# Reading a binder interface on a NifU family protein

A proline sits in a loop just past the end of a β-strand, marking one end of a site that takes in the strand and the helices beside it. The target is a bacterial SUF system NifU family Fe-S cluster assembly protein, and its partner is a 63-residue minibinder.

Target sequence: MELDNINSLYNDILIEHYQRPFNKKIIENYNIKQEGINPSCGDELELYLKINNQKVEDLSFQGKGCSVSIASASIMCYLISTLKEYNIKDIKDLIDNIIDYIKGKIEYENIFNENFRELKQEFQDLLALKDIYKIPVRLKCALLSWITLKEILEELT

Starting binder: DDAFDRFSEELRRILLFLLRLAAADDDDVEVEIRFYREDGEFVIEIFKRSPDFQFRRTIRNPQ

Computed backbone of the complex, before any changes:
């Protein structure tokens, strides 16, 4: 019962992001567009970024696929959009930690090192992605948006 | 011309990326790059394929 209530809360976060996705649109002034595709299941994602002065000014997505991939992309856009004052190198490091978390390699608390400790309270929507790795087909769905953004930032840094 | 200078800088960055990719000894990564003009703008498309994911990057009117 208690575990079902906790899983219900995380499922509610996923459902909200799927039903009312944050920034699921094409921003007008993007300077980078990147598609990401999971050919195993056909999930498709388009990211639209406005990057200026080594900072992410805006981030949006379009996509079609499973509810986990849409919800994960929404969570990503929601959380990364709060980091407008962070340099893209720091954002890339944070995303590497988040990818490890989704893969089950580190715990939520370990995402946030010295440079990111103020984000621990604000990034709790990531808890909705806890334990996804235990279902391998869902893991790629949850990772698609984060790996697509990582690919962009690695080229720019 | 500012547009040409920005396009040249994007191309330089892409070339450096390709050199790093070759040096990284990464497995089955394939990259394709297309350069063209569309609606009066310079466009760069980068296609990258890895074992689990495929990516297509579009850089339009490098600024």
């Amino acid at each position: 019962m208690e575990l079902d209530n906790i899983n219900s809360l995380y499922n509610d976060i996923l459902i909200e992001h799927y039903q009312r996705p944050f920034n699921k649109k094409i921003i007008e002034n993007y300077n980078i567009k990147q598609e990401g595709i999971n050919p195993s299941c056909g999930d498709e994602l388009e990211l639209y970024l406005k990057i200026n002065n080594q900072k992410v000014e805006d981030l949006s997505f379009q996509g079609k696929g499973c509810s986990v991939s849409i919800a994960s992309a929404s969570i990503m856009c929601y959380l990364i959009s709060t980091l407008k004052e962070y340099n893209i190198k720091d954002i890339k490091d944070l995303i590497d930690n988040i990818i490890d978390y989704i893969k089950g390699k580190i715990e939520y608390e370990n995402i946030f090192n010295e440079n990111f400790r103020e984000l621990k309270q604000e990034f709790q929507d990531l808890l909705a992605l806890k334990d996804i790795y235990k279902i391998p087909v869902r893991l790629k769905c949850a990772l698609l948006s984060w790996i697509t953004l990582k690919e962009i930032l690695e080229e720019l840094t | 011309d500012d547009a040409f200078d920005r396009f040249s800088e994007e191309l330089r960055r892409i070339l450096l990326f390709l050199l790093r990719l070759a040096a990284a000894d990464d497995d089955d990564v394939e990259v394709e790059i297309r350069f063209y003009r569309e609606d009066g703008e310079f466009v760069i498309e980068i296609f990258k394929r890895s074992p689990d994911f495929q990516f297509r990057r579009t850089i339009r009117n490098p600024q």

Every structure and effect on binding here is a computed guess, presumably reasonable but never measured.

The binder's third strand pairs with the backbone of target K33, E35 and I37, ahead of that proline, P39. Its second strand and second helix face the target helix carrying E151 and E155. Each design makes changes to the template, the best binder so far.

## The paired strands

The first design is R56I+R57T. Binder R56 pairs with target E35, while binder R57 hydrogen-bonds to target Q34 and the E151 backbone, touches I152 and forms a salt bridge with E155. Would this design be expected to lose grip?

Result: Yes, its predicted grip loosens, and it has no reliable placement on the target. Both new residues generally suit strands, but which does the harm is unclear.

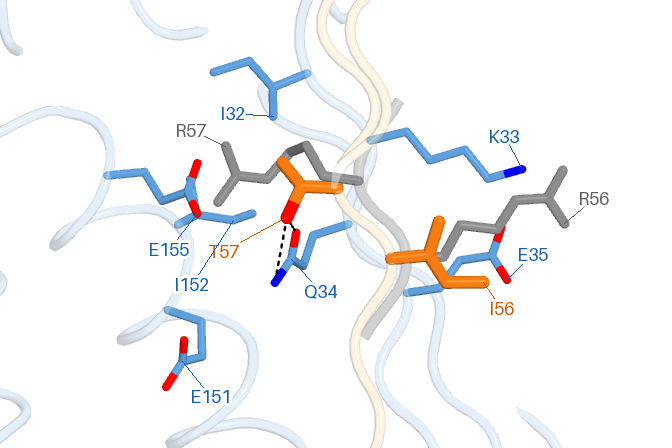
R56I+R57T near target Q34, E35 and E155, with old side chains gray, new ones orange and target residues blue. These views use one predicted model apiece and draw its polar contacts as dashes; the text counts only contacts that most of the models share.

Next is F53L+Q54N. Binder F53 nestles among target N38, K140, L144 and I147, and binder Q54 pairs with target I37 and touches P39. Is this predicted to bind more strongly than the template?

Result: No, weaker in the model, with no convincing bound arrangement. Leucine may fill the ring's space poorly, though the second change could also matter.

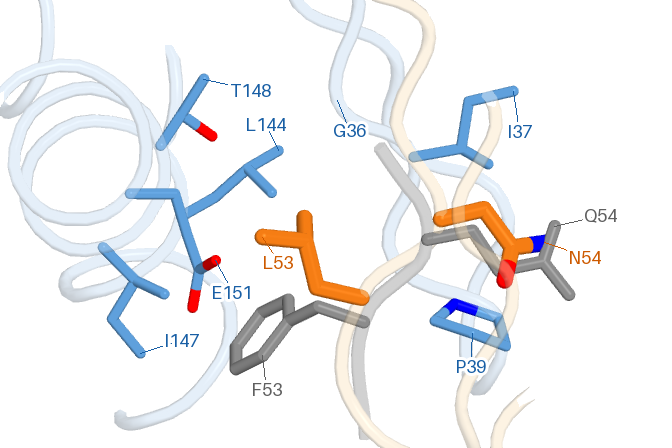
F53L+Q54N beside target I37, P39, L144 and I147.

F53G, on its own, removes the side chain lying against target L144 and I147. What is the verdict?

Result: Detrimental to predicted binding, and the docking becomes uncertain. Glycine offers no side-chain packing and makes a strand more flexible, so the ring probably helps anchor this end.

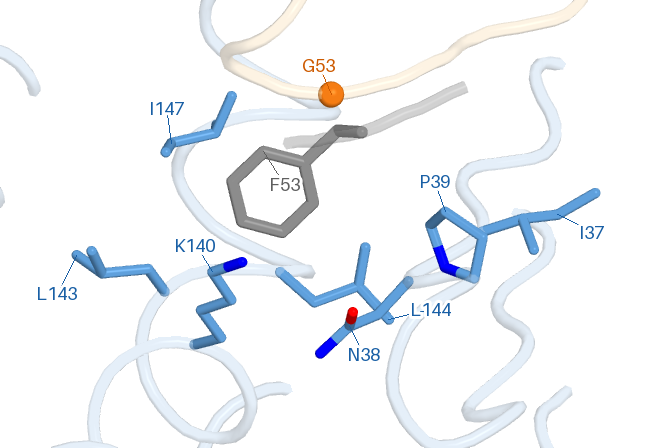
F53G laid onto the template's pose, near target N38, K140, L144 and I147.

In I14T+Q54I, one change replaces a helix residue that grazes target E155, the other the glutamine beside target I37 and P39. Would the modelled grip loosen?

Result: No, it stays about the same, and the template is kept. Binder I54 preserves the backbone bond and adds packing against target I37. Either both changes matter little or they cancel.

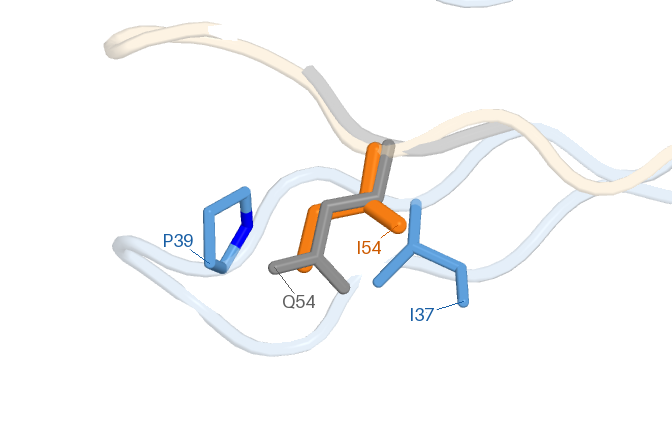
Q54I beside target I37 and P39.

Consider K48Y+F55M. Binder K48 forms a salt bridge with target E151, and binder F55 rests on target G36, I147, T148 and E151. Is this a stronger predicted binder?

Result: No, it is predicted to be weaker, and its position is unresolved. Losing the charge pair or the ring at 55 could explain that.

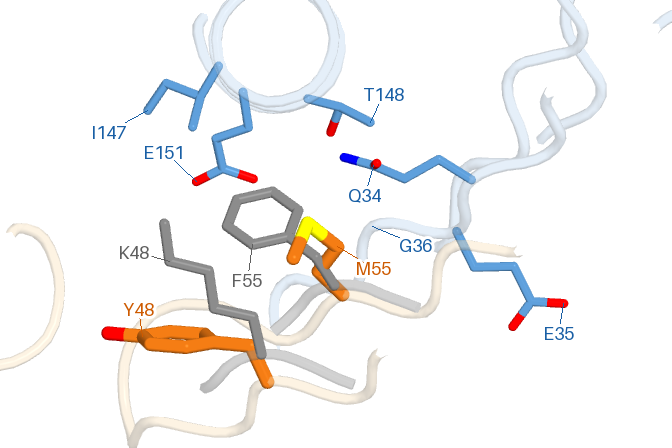
K48Y+F55M near target G36, I147, T148 and E151.

Q54I+R57A replaces the glutamine by target P39 again and trims the arginine reaching target Q34, E151, I152 and E155. The verdict?

Result: Beneficial in the prediction, and this becomes the template. Binder I54 keeps the glutamine's contacts, and the A57 backbone bonds to target Q34. Binder I46 now touches target E155, binder K48 forms a salt bridge with it, and binder I59 meets target I32. Removing a bulky arginine may let its neighbours settle closer, although neither change is tested alone.

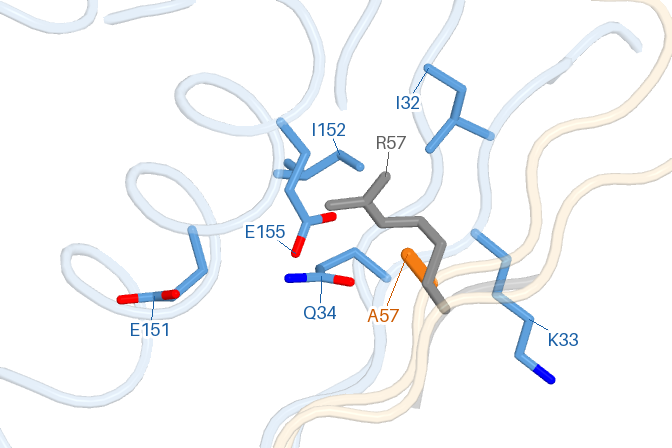
R57A near target Q34, E151, I152 and E155.

I54S+A57R+I59L alters the residues touching target P39, Q34 and I32, respectively. Should we expect a loss of grip?

Result: Yes, the predicted grip loosens, leaving no trustworthy complex. The returning arginine may crowd the interface, or serine may support the strand less well than isoleucine.

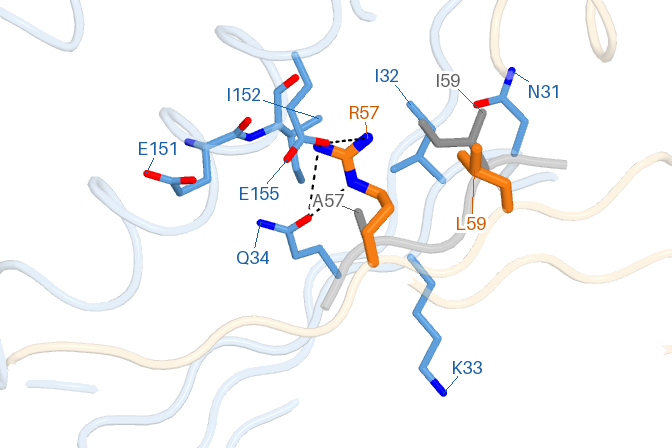
A57R+I59L near target I32, Q34 and E155.

## The helical face

Now take E10M+F17Y+R56L. Binder E10 brushes target Q54 and L156, binder F17 leans on target E154 and E155, and binder R56 pairs with target E35. Is predicted binding stronger?

Result: No, it is computed to be far weaker, with no dependable docking. Both designs that replace R56 fare poorly, suggesting that a positive charge suits target E35, but each carries other changes.

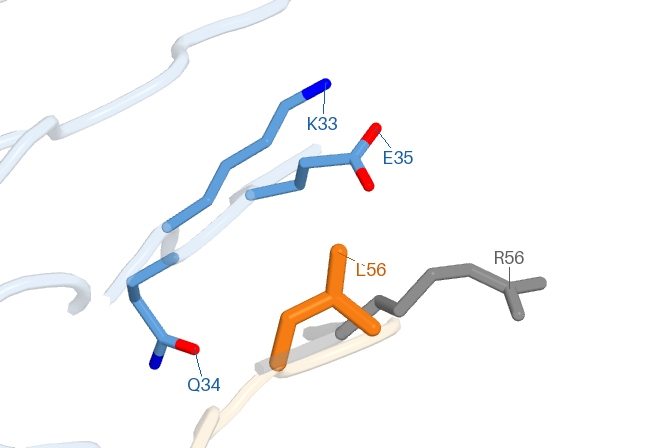
R56L laid onto the template's pose, beside target K33, Q34 and E35.

L11Q+I14A+F17S makes the second helix less hydrophobic. Binder L11 has no lasting target contact, I14 grazes target E155, and F17 lies on target E154 and E155. What is the verdict?

Result: Beneficial for modelled binding, so all three carry forward. Binder S17 hydrogen-bonds to target E155, binder E10 settles against target I51 and L156, and binder R13 bonds to target Q54, while the binder's I46 contact disappears. A small hydroxyl plausibly suits this acidic patch better than a ring.

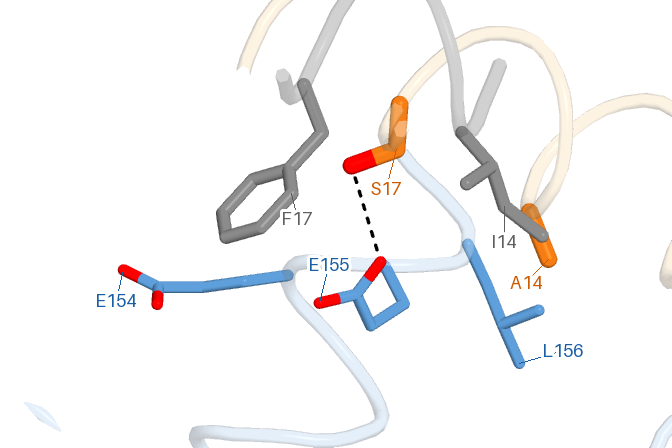
I14A+F17S facing target E154, E155 and L156.

A3I+E10N changes an alanine with no steady partner and the glutamate against target I51 and L156. Would this design lose grip in the model?

Result: No, its predicted grip tightens, making it the template. Binder N10 touches target I32 and hydrogen-bonds to the target I51 backbone. An amide can donate a hydrogen bond where a carboxylate cannot, a plausible reason, though binder I3 could help without touching the target.

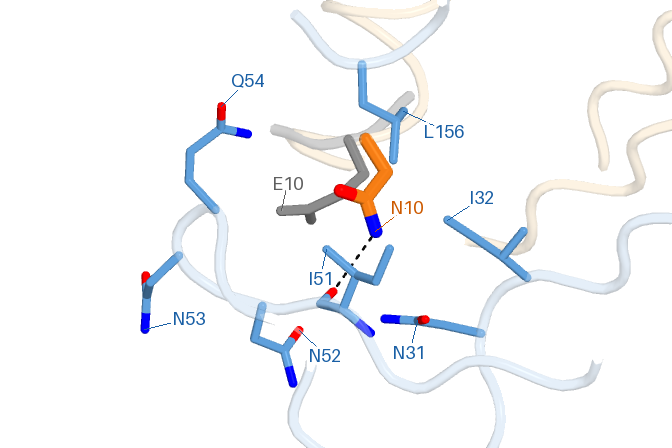
E10N near target I32, I51 and L156.

## The ends of the third strand

F53Y adds a hydroxyl to the ring resting on target N38, L144 and I147. Is it a stronger predicted binder than the template?

Result: No, about equivalent in the model, so phenylalanine stays. Tyrosine makes the same contacts, consistent with the aromatic ring being what matters.

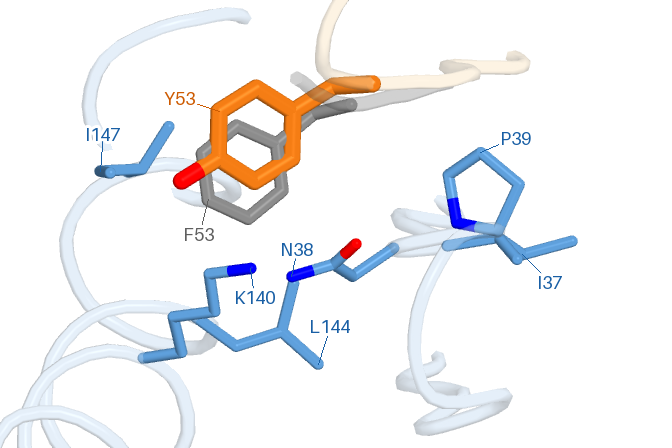
F53Y among target N38, L144 and I147.

P62R replaces a proline in the binder's tail that touches target N31. The verdict here?

Result: Beneficial, by prediction, and it joins the template. Binder R62 keeps that contact, hydrogen-bonds to the target Y30 backbone and uses its own backbone to bond to target N31. Proline is rigid and lacks a backbone NH, so its removal may matter as much as arginine's arrival.

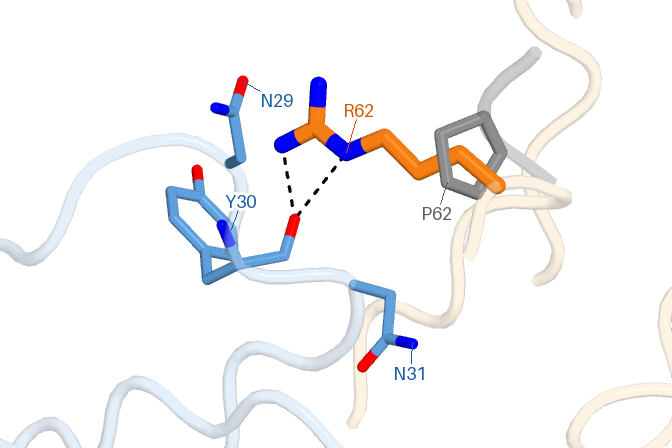
P62R beside target N29, Y30 and N31.

I59L moves the branch point of the side chain lying on target I32. Would the computed grip loosen?

Result: No, it holds about steady, and the template keeps isoleucine. Leucine also reaches target I32, so either hydrophobic shape seems to serve.

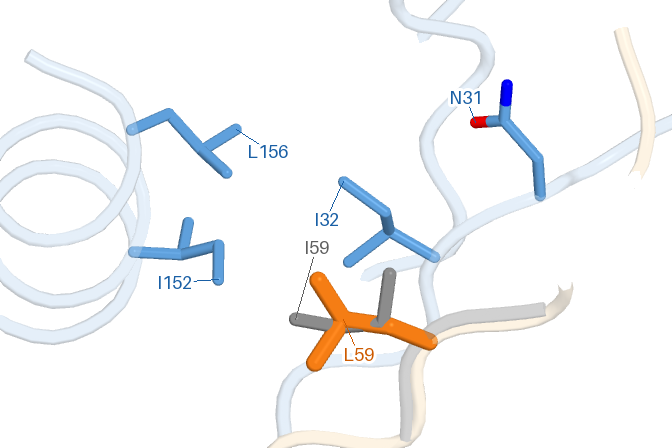
I59L near target I32, I152 and L156.

## The hairpin and its surroundings

In K48I+D52E, both old residues form salt bridges: binder K48 with target E151 and E155, binder D52 with target K140. Is this expected to bind more strongly?

Result: No, predicted binding is far weaker, and the binder finds no assured position. D52E preserves its charge, so suspicion falls on removing a lysine between two target glutamates, though this pair cannot prove it.

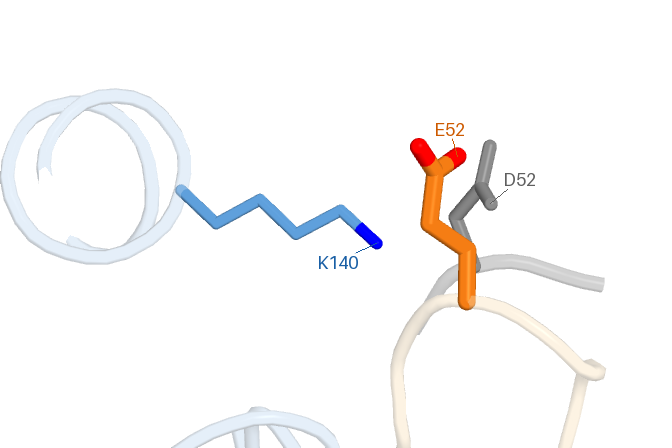
D52E beside target K140.

D27P+S50K changes a loop residue and a second-strand residue, neither in regular contact with the target. What is the verdict?

Result: Beneficial for predicted binding, and both enter the template. Binder K50 forms a salt bridge with target E151, while binder F55 loses touch with target G36. Extra positive charge by the acidic helix probably helps, and proline may also stiffen its loop.

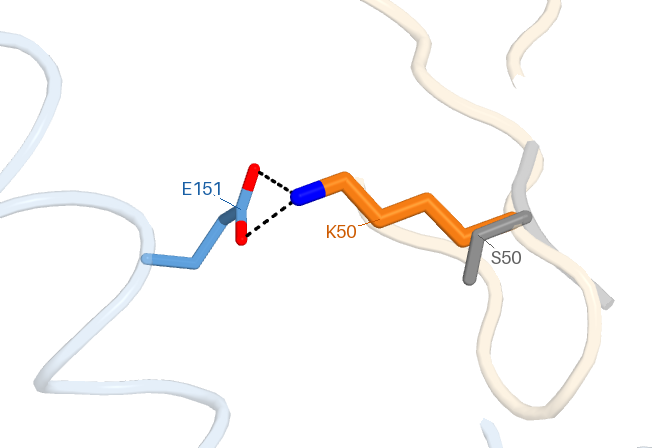
S50K near target E151.

R6E+L18A alters a residue in each binder helix, neither with a stable target partner. Would the design be predicted to lose grip?

Result: No, its modelled grip is much the same, and the template stands. Neither new residue engages the target. Binder N10 gains contact with target L156, and binder K48 with target E151, to no evident advantage.

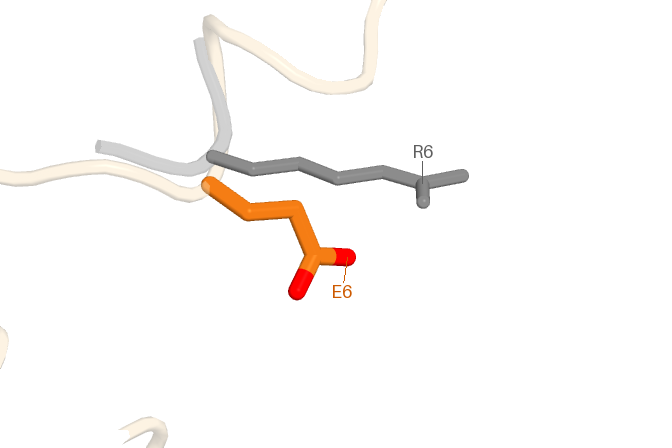
R6E, with no target residue close enough to be drawn.

D52E+N61S lengthens the aspartate paired with target K140 and changes a tail residue without a steady contact. Is predicted binding stronger?

Result: No, it is roughly equivalent, and neither change is kept. Binder E52 only grazes target K140, binder R62 loses its backbone bond to target N31, and binder F55 regains target G36. The salt bridge looks dispensable here, which points again to K48I for the earlier large drop.

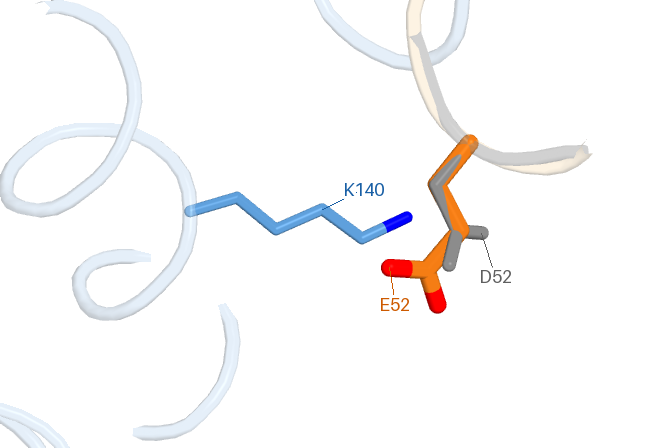
D52E near target K140.

## The second helix

N10I+S17F puts hydrophobic residues where binder N10 touches target I32 and bonds to the target I51 backbone, and where binder S17 meets target E155. The verdict?

Result: Detrimental in the prediction, so the template stays. Binder I10 rests on target N31 and I32, and binder F17 on target E154 and E155. The bond to target I51 is gone, as is binder K48's packing against target E155. Nonpolar bulk seems a poor substitute, though the two changes cannot be separated.

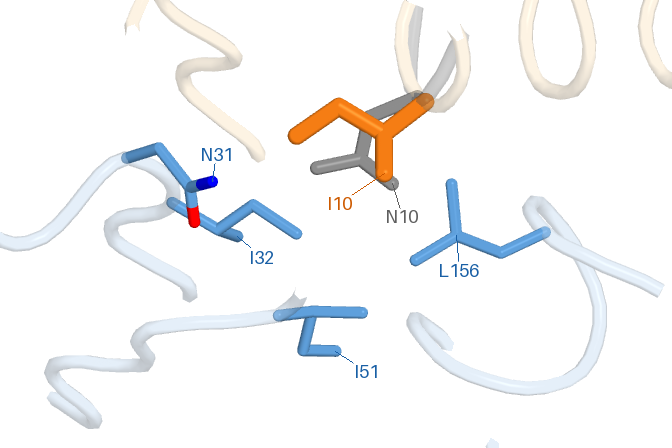
N10I near target N31, I32, I51 and L156.

## The whole interface

The best design carries A3I+E10N+L11Q+I14A+F17S+D27P+S50K+Q54I+R57A+P62R. It is predicted to bind far better than the start, with a confidently modelled interface.

Final binder: DDIFDRFSENQRRALLSLLRLAAADDPDVEVEIRFYREDGEFVIEIFKRKPDFIFRATIRNRQ

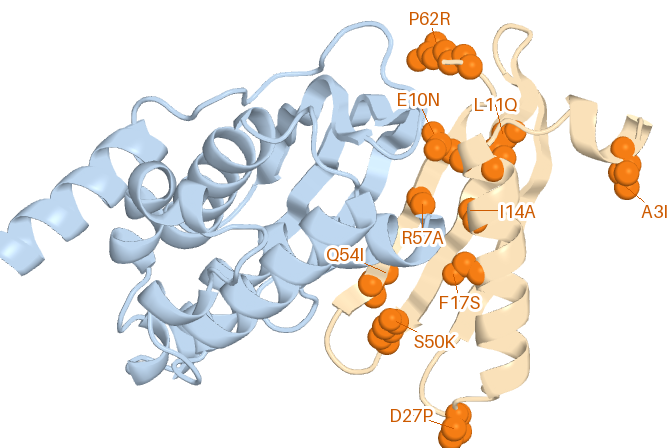
The final complex, with the target pale blue, the binder pale orange and side chains that differ from the start as orange spheres.

So what does this target want? The predictions favor a binder strand paired with target N31, K33, E35 and I37, with an aromatic ring at binder position 53 against target L144 and I147. Isoleucine or leucine serves at 59, and arginine does better than proline at 62. Combined changes also support keeping F55 and R56, with a small alanine at 57.

Facing target E151 and E155, the predictions favor binder lysines at 48 and 50 and a small polar residue at 17, while an amide at 10 suits the target I51 backbone. These preferences also rest on combined changes. The predictions argue against removing the ring at 53, restoring a bulky arginine at 57, or putting hydrophobic residues at binder positions 10, 17, 48 and 56.